Shaping an antibody Fv to a charged loop on N-(5'-phosphoribosyl)anthranilate isomerase

A protein surface that mixes acidic and basic side chains poses an awkward problem, because a charge placed to attract one residue may repel its neighbor. This site on bacterial N-(5'-phosphoribosyl)anthranilate isomerase was such a surface, consisting mostly of charged loops beside a short stretch of helix. All structures and outcomes described here were computed, not measured in an assay.

The target sequence was: MVQVKICGITRMADAEKAVELGANALGFIFAKSPRRITPEKAKEITQRISPFVKTVGVFVNEASSTIKEIVHFCGLDLIQLHGNETVSDCAELGARVIKAFRVKGEETLSRIAPYKGHVRAILLDTYQKGVDGGTGKTFDWRLACQAKACGIPMVLSGGLNPGNVQEALNKVTPSAIDISSGVEERPGIKDHELIRLFMGKVRDFAGPSK

The starting Fv was: VH: DVQLQESGPSLVKPSQTLSLTCSVTGDSVDNMDGSWIRKFPGNRLEYMGFVYHNGYAIYNPSLKSRISITRDTSKNQYYLDLNSVTTEDTATYYCANELDGYWGQGTLVTVSA VL: DIVLTQSPATLSVTPGNSVSLSCRASQSIGIRLHWYQQKSHESPRLLIKYTTISLSGIPSRFSGSGSGTDFTLSINSVETEDFGMYFCQQNKQEPDTFGGGTKLEIK

Predicted starting complex, target first:
């Protein structure tokens, strides 16, 4: 079964249900977003959930010193950089970094290769002009397949939901998947039955055809 | 098990403020969200708005100049205030966590002189 | 605002027969369509959320289908307790909206 990150966790009940239903990682957004959580609330959650579930802090163009403070305070396992952070920004953090790219087209793919050796994984998300993610729309997954040639572990994100996840797994065969709005009742509020449905679709996935 | 119960006046005069309370048992309002929904004569339902577990509220734009939805975590209650009511605000008012399947019993509020 | 149009407005049926209730959205709402039953003097009862997901305790004769703009609530072998109003709701786009309802009544 592919590994699953559920991002945009804002409350304890949603974190606990996501872990119960088999999520491998939880994402906490510290940037401006309807899904933003304070470091204090995130810490309450990270201290309570299973230590075997990875905790991921999500940042957008944030200062390295602030990132390090939040990571230390909350006890986060991983850092996701979802803005215009450079290879140097990734290297400076010295932590396990996931660099996210908002895929516009093939030109986005050429920007990935320099990150090899400086990040733990890449995350591919949907681009929309003026929006920092969480749009609910997908991008052309053939581009995700092309991105695999870079040899960096890849997290597929962007518009995943219970209705499309099996197609995404079949077409892309990613190292992991990331979901936020596709399991929400409202921005920042997870619907536990949508999480159950999504995780069931992932579990029932029979693997790529031939 | 979560239970919700509305309380407040059944009769309000035009131009006054309609104020309703929703009492919650079985969970904390810090762990859930609270919605207000009303049903007009003739069976039309209108979503009025809700308040997040962190206290932030979102309102139906048609009401946003007159509506306030708040909560009190120490009393475990939600509140609806609807200002400047008219007879067209006569309806049965529900508090709900509707997509988890929890609804109050509803309270009929009549607006008349 | 997304308009939900339910049809028919009234549906008369003999107990034991099967029925389908329609809800059509003015624009695509994906799977974000929910079905409620409301009997006289009762609160709405959530039957199905996200088009196909039945709530605990809902009889298996109720099922939902559809996507995008066209949605159906099916009731196989209607029972006398099933008569009442049925509403659809969307939460794809704020404000959430409800359909005008279908009254299911005994023929």
């Amino acid at each position: 079964m592919v590994q699953v990150k559920i991002c945009g966790i804002t409350r304890m009940a949603d974190a606990e249900k996501a872990v119960e239903l088999g999520a491998n990682a939880l994402g906490f957004i510290f940037a401006k977003s309807p899904r933003r959580i304070t470091p204090e609330k995130a810490k309450e959650i990270t201290q309570r959930i299973s230590p075997f579930v990875k905790t991921v802090g999500v940042f957008v163009n944030e200062a390295s010193s602030t990132i390090k403070e939040i990571v230390h305070f909350c006890g986060l396992d991983l850092i996701q950089l979802h803005g215009n952070e450079t290879v140097s920004d990734c290297a400076e953090l010295g932590a396990r970094v996931i660099k996210a790219f908002r895929v516009k087209g093939e030109e986005t793919l050429s920007r990935i290769a320099p990150y090899k050796g400086h990040v733990r994984a890449i995350l591919l998300d949907t681009y929309q002009k003026g929006v920092d993610g969480g749009t609910g729309k997908t991008f052309d997954w053939r581009l995700a397949c092309q991105a695999k040639a870079c040899g960096i572990p890849m997290v597929l994100s962007g518009g995943l939901n219970p209705g499309n996840v099996q197609e995404a797994l079949n077409k892309v065969t990613p190292s992991a998947i990331d979901i936020s709005s596709g399991v929400e009742e409202r921005p920042g509020i997870k619907d536990h039955e949508l999480i159950r449905l999504f995780m069931g679709k992932v579990r029932d996935f029979a693997g790529p055809s031939k | 098990d979560v239970q919700l119960q509305e309380s407040g006046p059944s009769l309000v005069k035009p131009s006054q403020t309609l104020s309703l309370t929703c009492s919650v048992t079985g969970d904390s309002v810090d762990n859930m969200d609270g919605s207000w929904i009303r049903k007009f004569p003739g069976n039309r339902l209108e979503y009025m708005g809700f308040v997040y577990h962190n206290g932030y509220a979102i309102y139906n734009p048609s009401l946003k100049s007159r509506i306030s939805i708040t909560r009190d975590t120490s009393k475990n209650q939600y509140y609806l205030d609807l200002n400047s009511v008219t007879t067209e605000d006569t309806a049965t008012y529900y508090c709900a966590n509707e997509l988890d399947g929890y609804w109050g019993q509803g309270t009929l509020v009549t607006v008349s002189a | 605002d997304i308009v939900l149009t339910q049809s028919p407005a009234t549906l008369s049926v003999t107990p034991g027969n099967s029925v389908s209730l329609s809800c059509r959205a003015s624009q695509s709402i994906g799977i974000r369509l929910h079905w409620y039953q409301q009997k006289s003097h009762e609160s709405p009862r959530l039957l199905i959320k996200y088009t196909t997901i039945s709530l605990s305790g809902i009889p298996s004769r109720f099922s939902g289908s559809g996507s995008g703009t066209d949605f159906t609530l099916s009731i196989n072998s209607v029972e006398t307790e099933d008569f009442g109003m049925y509403f659809c709701q969307q939460n794809k786009q704020e404000p959430d909206t409800f359909g005008g309802g279908t009254k299911l009544e005994i023929k």

Binder residues carry the prefix H: (heavy chain) or L: (light chain), and target residues carry none. Numbering is sequential along each chain and follows no antibody convention. Each variant was built on and compared with the reference, the best design up to that point.

The first variant examined was H:E98D, in CDR-H3. Predicted binding was diminished by it. H:Glu98 had formed a salt bridge with Arg186 while lying near the like-charged Glu185. Aspartate, shorter by a methylene group, lost the bridge but stayed near Glu185, and H:Tyr47 stopped packing against Arg186. The shorter side chain probably placed its charge less well.

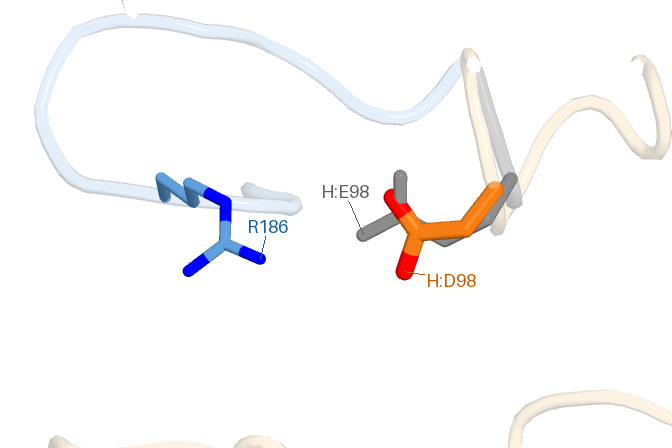
H:E98D is shown with Arg186, with the old side chain in gray, the new one in orange and the target in blue. Each close-up shows one of several predicted models, with close polar atoms joined by dashes; the text goes by what most predictions agree on, which may be fewer bonds.

The change L:R32K, in CDR-L1, was predicted to be strongly unfavorable for binding. L:Arg32 had donated hydrogen bonds to the backbone of Ser181 and Glu184. With lysine, the complex could not be modelled reliably, so there were no new contacts to compare. Since the charge was conserved, the reach or shape of arginine presumably mattered.

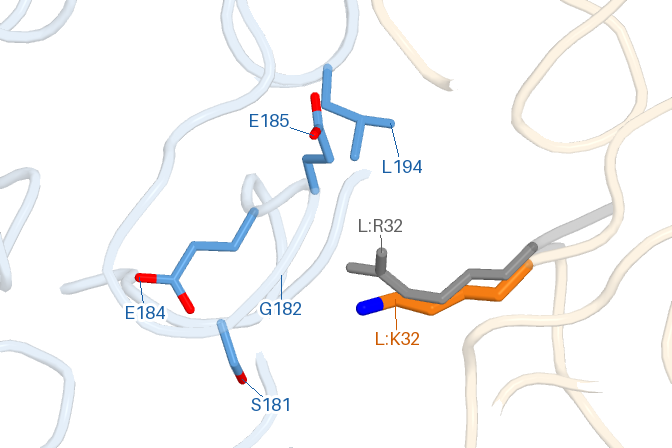
L:R32K is shown with Ser181, Glu184 and Glu185.

Given H:D100R, in CDR-H3, the binder was expected to bind the target better. H:Asp100 had sat close to two other carboxylates, those of Glu185 and Asp191. The arginine made no consistent contact with the target in this model, so the gain most plausibly came from relieving repulsion. This variant became the reference.

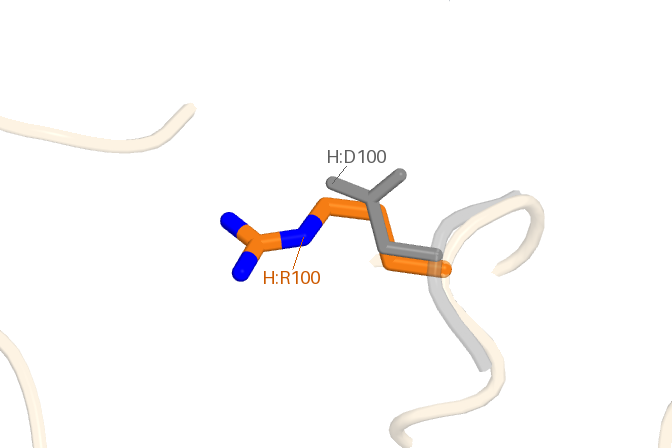
H:D100R is shown with no target residue near enough to be drawn.

Together, H:D30T and H:M32T in CDR-H1 and H:H53F in CDR-H2 left the binder with tighter predicted binding. Neither threonine made a lasting contact, although H:Met32 had grazed Arg11. H:Phe53 lay against Arg11, as the histidine had. Elsewhere, H:Phe50 gained packing on Ile189, H:Asp33 was no longer close to Glu185, and H:Arg100 formed a salt bridge with Glu185 while coming near the like-charged Arg11. The interface may have settled into a better charge arrangement, but no single change could be credited. All three were carried forward with H:D100R as the new reference.

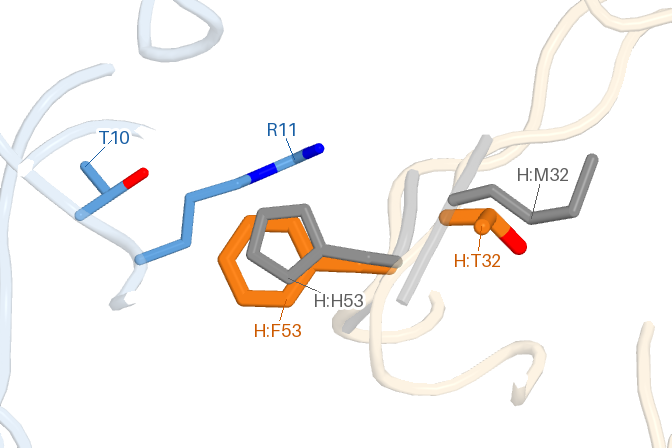
H:H53F and H:M32T are shown with Thr10 and Arg11.

After H:L99I, in CDR-H3, the binder was predicted to bind more loosely. Both isomers packed against Glu185, and H:Tyr47 regained its packing on Arg186. However, H:Arg100 lost a hydrogen bond that it made to the Lys190 backbone in the reference. Isoleucine branches closer to the main chain, which may have disturbed the loop.

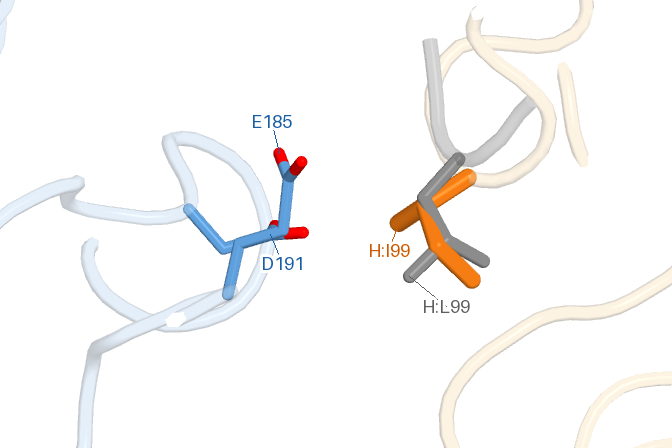
H:L99I is shown with Glu185 and Asp191.

Next, H:F50H (CDR-H2), L:Y50N (CDR-L2) and L:D96F (CDR-L3) were examined together. Modelled binding was diminished. H:His50 gained a hydrogen bond to Arg186 but gave up the packing on Ile189. L:Asn50 kept the tyrosine's hydrogen bond to Asp191 without its packing against Asp191 and Leu194. L:Phe96 merely rested against Arg186, where aspartate had formed a salt bridge. New contacts with Arg186 apparently did not make up for these losses, and the hydrogen bond from H:Tyr52 to the Pro187 backbone disappeared too.

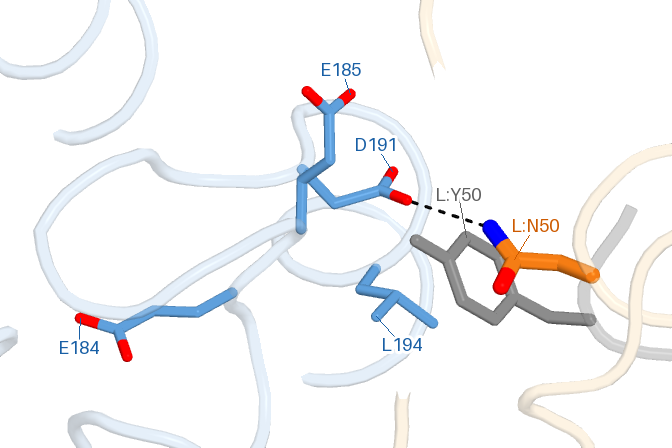
L:Y50N is shown with Glu185, Asp191 and Leu194.

The combination of H:D33Y (CDR-H1), H:Y52Q (CDR-H2) and L:N91R (CDR-L3) was computed to be unfavorable for binding. H:Tyr33 hydrogen-bonded to Glu185 and packed broadly along the loop, but lacked the aspartate's salt bridge with Arg11. H:Gln52 preserved the contacts with Pro187 and Ile189. L:Arg91 kept the hydrogen bond to the Glu185 backbone while bringing a positive charge against Arg186. That repulsion could have contributed, as could the loss of H:Phe53 packing on Arg11.

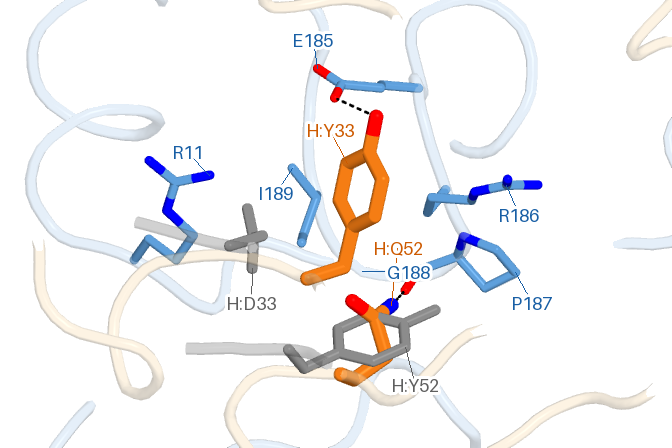
H:Y52Q and H:D33Y are shown with Arg11, Glu185, Arg186, Pro187 and Ile189.

Given H:F50R, L:R32Y and L:E94T (CDR-L3), the binder was expected to bind far worse. No dependable model of the complex emerged. L:Glu94 had only brushed Arg186, so the other changes were likelier causes. One put a positive charge where phenylalanine had packed on Arg186, and the other removed the arginine that held the target backbone.

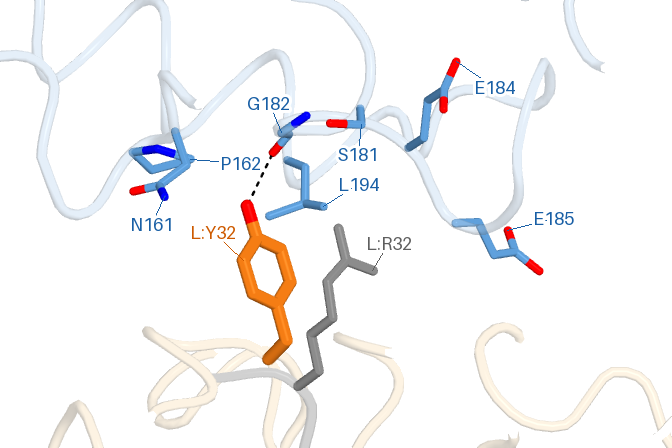
L:R32Y is shown with Ser181, Glu184 and Glu185.

Tried again on the current reference, L:R32K left the binder with much weaker predicted binding. This time lysine was modelled making the same backbone hydrogen bonds to Ser181 and Glu184, so its own contacts did not explain the size of the loss. Elsewhere, H:Asp33 came near Glu185 and H:Arg100 released Lys190.

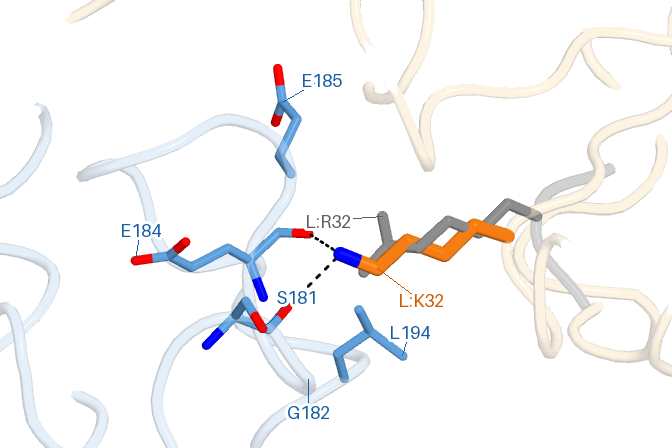
L:R32K is shown with Ser181, Gly182, Glu184 and Glu185.

After H:E98D was repeated on this reference, the binder was predicted to bind far more loosely. Aspartate now kept the salt bridge with Arg186 but lay near Glu185, which the glutamate no longer did. The bridges from H:Asp33 to Arg11 and from H:Arg100 to Glu185 both disappeared. Reaching Arg186 with a shorter side chain may have come at the expense of neighboring charge pairs.

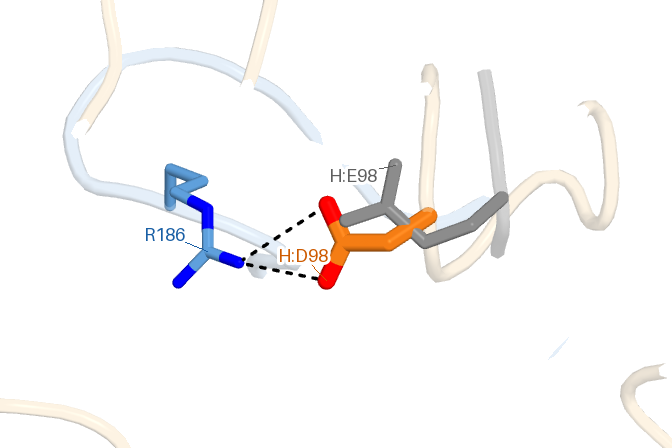
H:E98D is shown beside Arg186.

Another variant combined L:Y50H, L:E94A and L:D96Y. Computed binding was greatly diminished. L:His50 retained the hydrogen bond to Asp191 and the packing on Leu194, but no longer packed on Asp191. L:Ala94 had no regular contact, and L:Tyr96 only skimmed Arg186 and Pro187. The salt bridges from L:Asp96 to Arg186 and from H:Asp33 to Arg11 were gone. Removing acidic groups around Arg186 was a plausible cause, though not an isolated one.

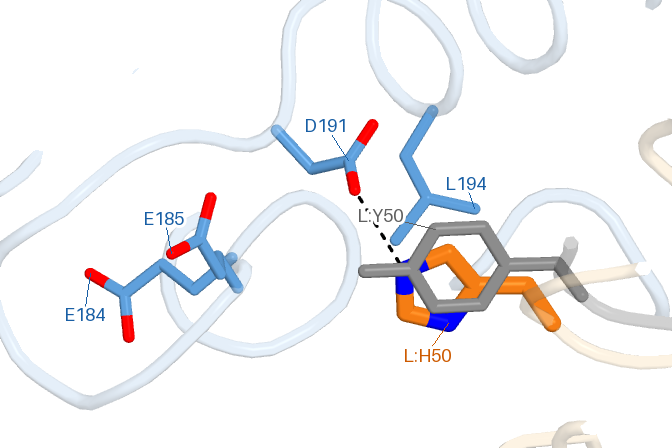
L:Y50H is shown with Glu185, Asp191 and Leu194.

The set H:F50V, H:Y52F and L:R32Y was predicted to be strongly unfavorable, and it gave no trustworthy binding pose. Valine offered less surface to Arg186 and Ile189, phenylalanine lacked a hydroxyl for the Pro187 backbone, and tyrosine could not reproduce arginine's guanidinium group. Their separate effects could not be resolved.

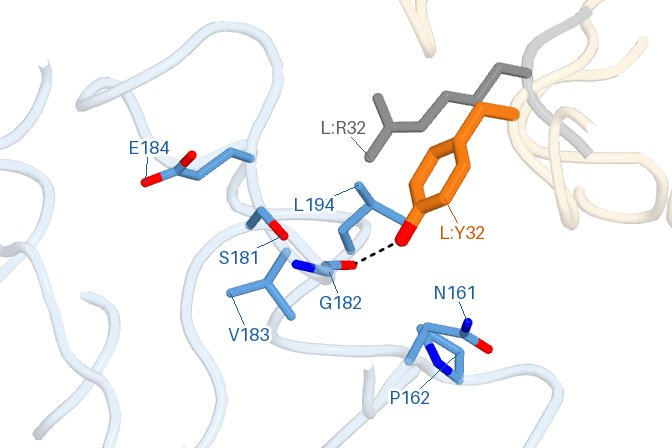
L:R32Y is shown with Ser181, Gly182, Val183 and Glu184.

Given H:D33V, H:F50Y and L:Y50W, the binder was expected to bind about as well as before. H:Val33 kept the packing on Ile189 without the bridge to Arg11, and H:Tyr50 packed on Arg186 but not Ile189. L:Trp50 preserved the tyrosine's contacts with Asp191 and Leu194 and extended to Glu185. Added packing, including that of H:Tyr52 on Pro187, may have offset the losses. The reference was retained.

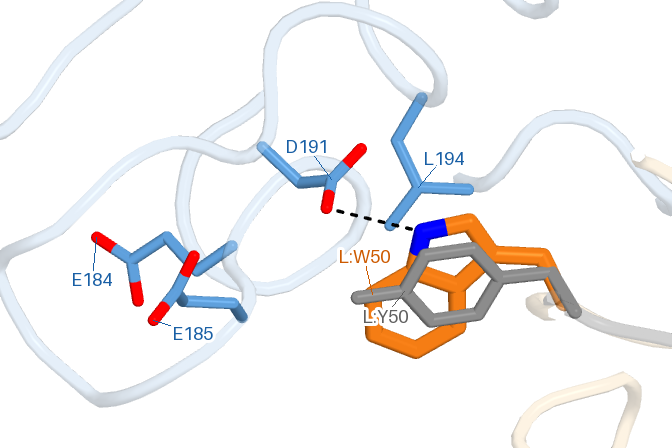
L:Y50W is shown with Glu185, Asp191 and Leu194.

Together, H:D33E, H:F53Q and L:R32K left the binder with weaker predicted binding. H:Glu33 kept the contacts with Arg11 and Ile189, and H:Gln53 still lay against Arg11. L:Lys32 bonded to the backbone of Glu184 but not Ser181. The lysine was the likeliest cause, given its results as a single change.

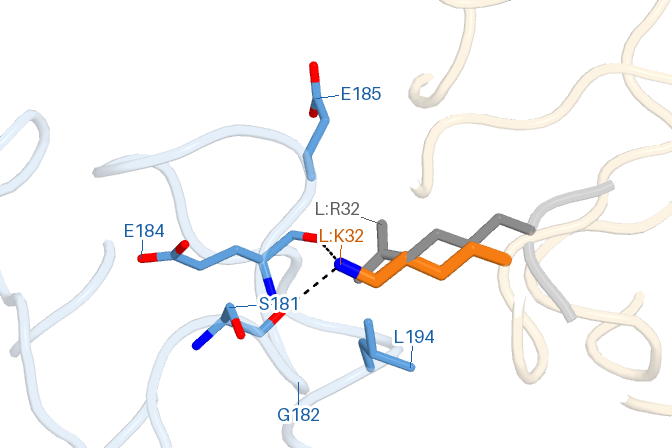
L:R32K is shown with Ser181, Glu184 and neighboring residues.

The best design overall carried H:D30T, H:M32T, H:H53F and H:D100R. It was predicted to bind far better than the starting Fv, with moderate confidence in the modelled interface. Its sequence was: VH: DVQLQESGPSLVKPSQTLSLTCSVTGDSVTNTDGSWIRKFPGNRLEYMGFVYFNGYAIYNPSLKSRISITRDTSKNQYYLDLNSVTTEDTATYYCANELRGYWGQGTLVTVSA VL: DIVLTQSPATLSVTPGNSVSLSCRASQSIGIRLHWYQQKSHESPRLLIKYTTISLSGIPSRFSGSGSGTDFTLSINSVETEDFGMYFCQQNKQEPDTFGGGTKLEIK

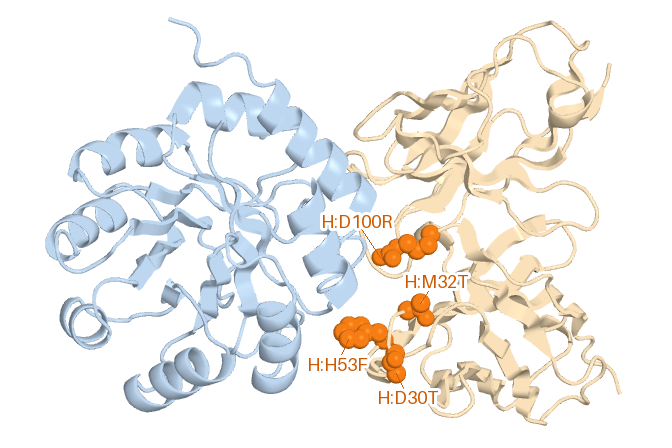
The final complex is shown with the target in pale blue, the binder in pale orange and the side chains that differ from the start as orange spheres.

The predictions favored a binder that matched the charges of this loop while gripping its backbone. They preferred arginine at L:32 for the backbone of Ser181 and Glu184, and glutamate at H:98 for Arg186. Near Glu185, they preferred leucine to isoleucine at H:99 and arginine to aspartate at H:100. Evidence from combined changes pointed, less firmly, to aspartate at L:96 for Arg186 and to large aromatic rings at H:50, against Arg186, and L:50, against Asp191 and Leu194. H:Asp33, H:Tyr52 and H:Phe53 covered Arg11, Pro187 and Ile189, with some apparent latitude at H:33, while the untested L:Lys49 and L:Ile53 met Asp191 and the helix. The predictions argued against an acidic side chain at H:100, probably against added positive charge beside Arg186, and against assuming that lysine could stand in for L:Arg32 or aspartate for H:Glu98.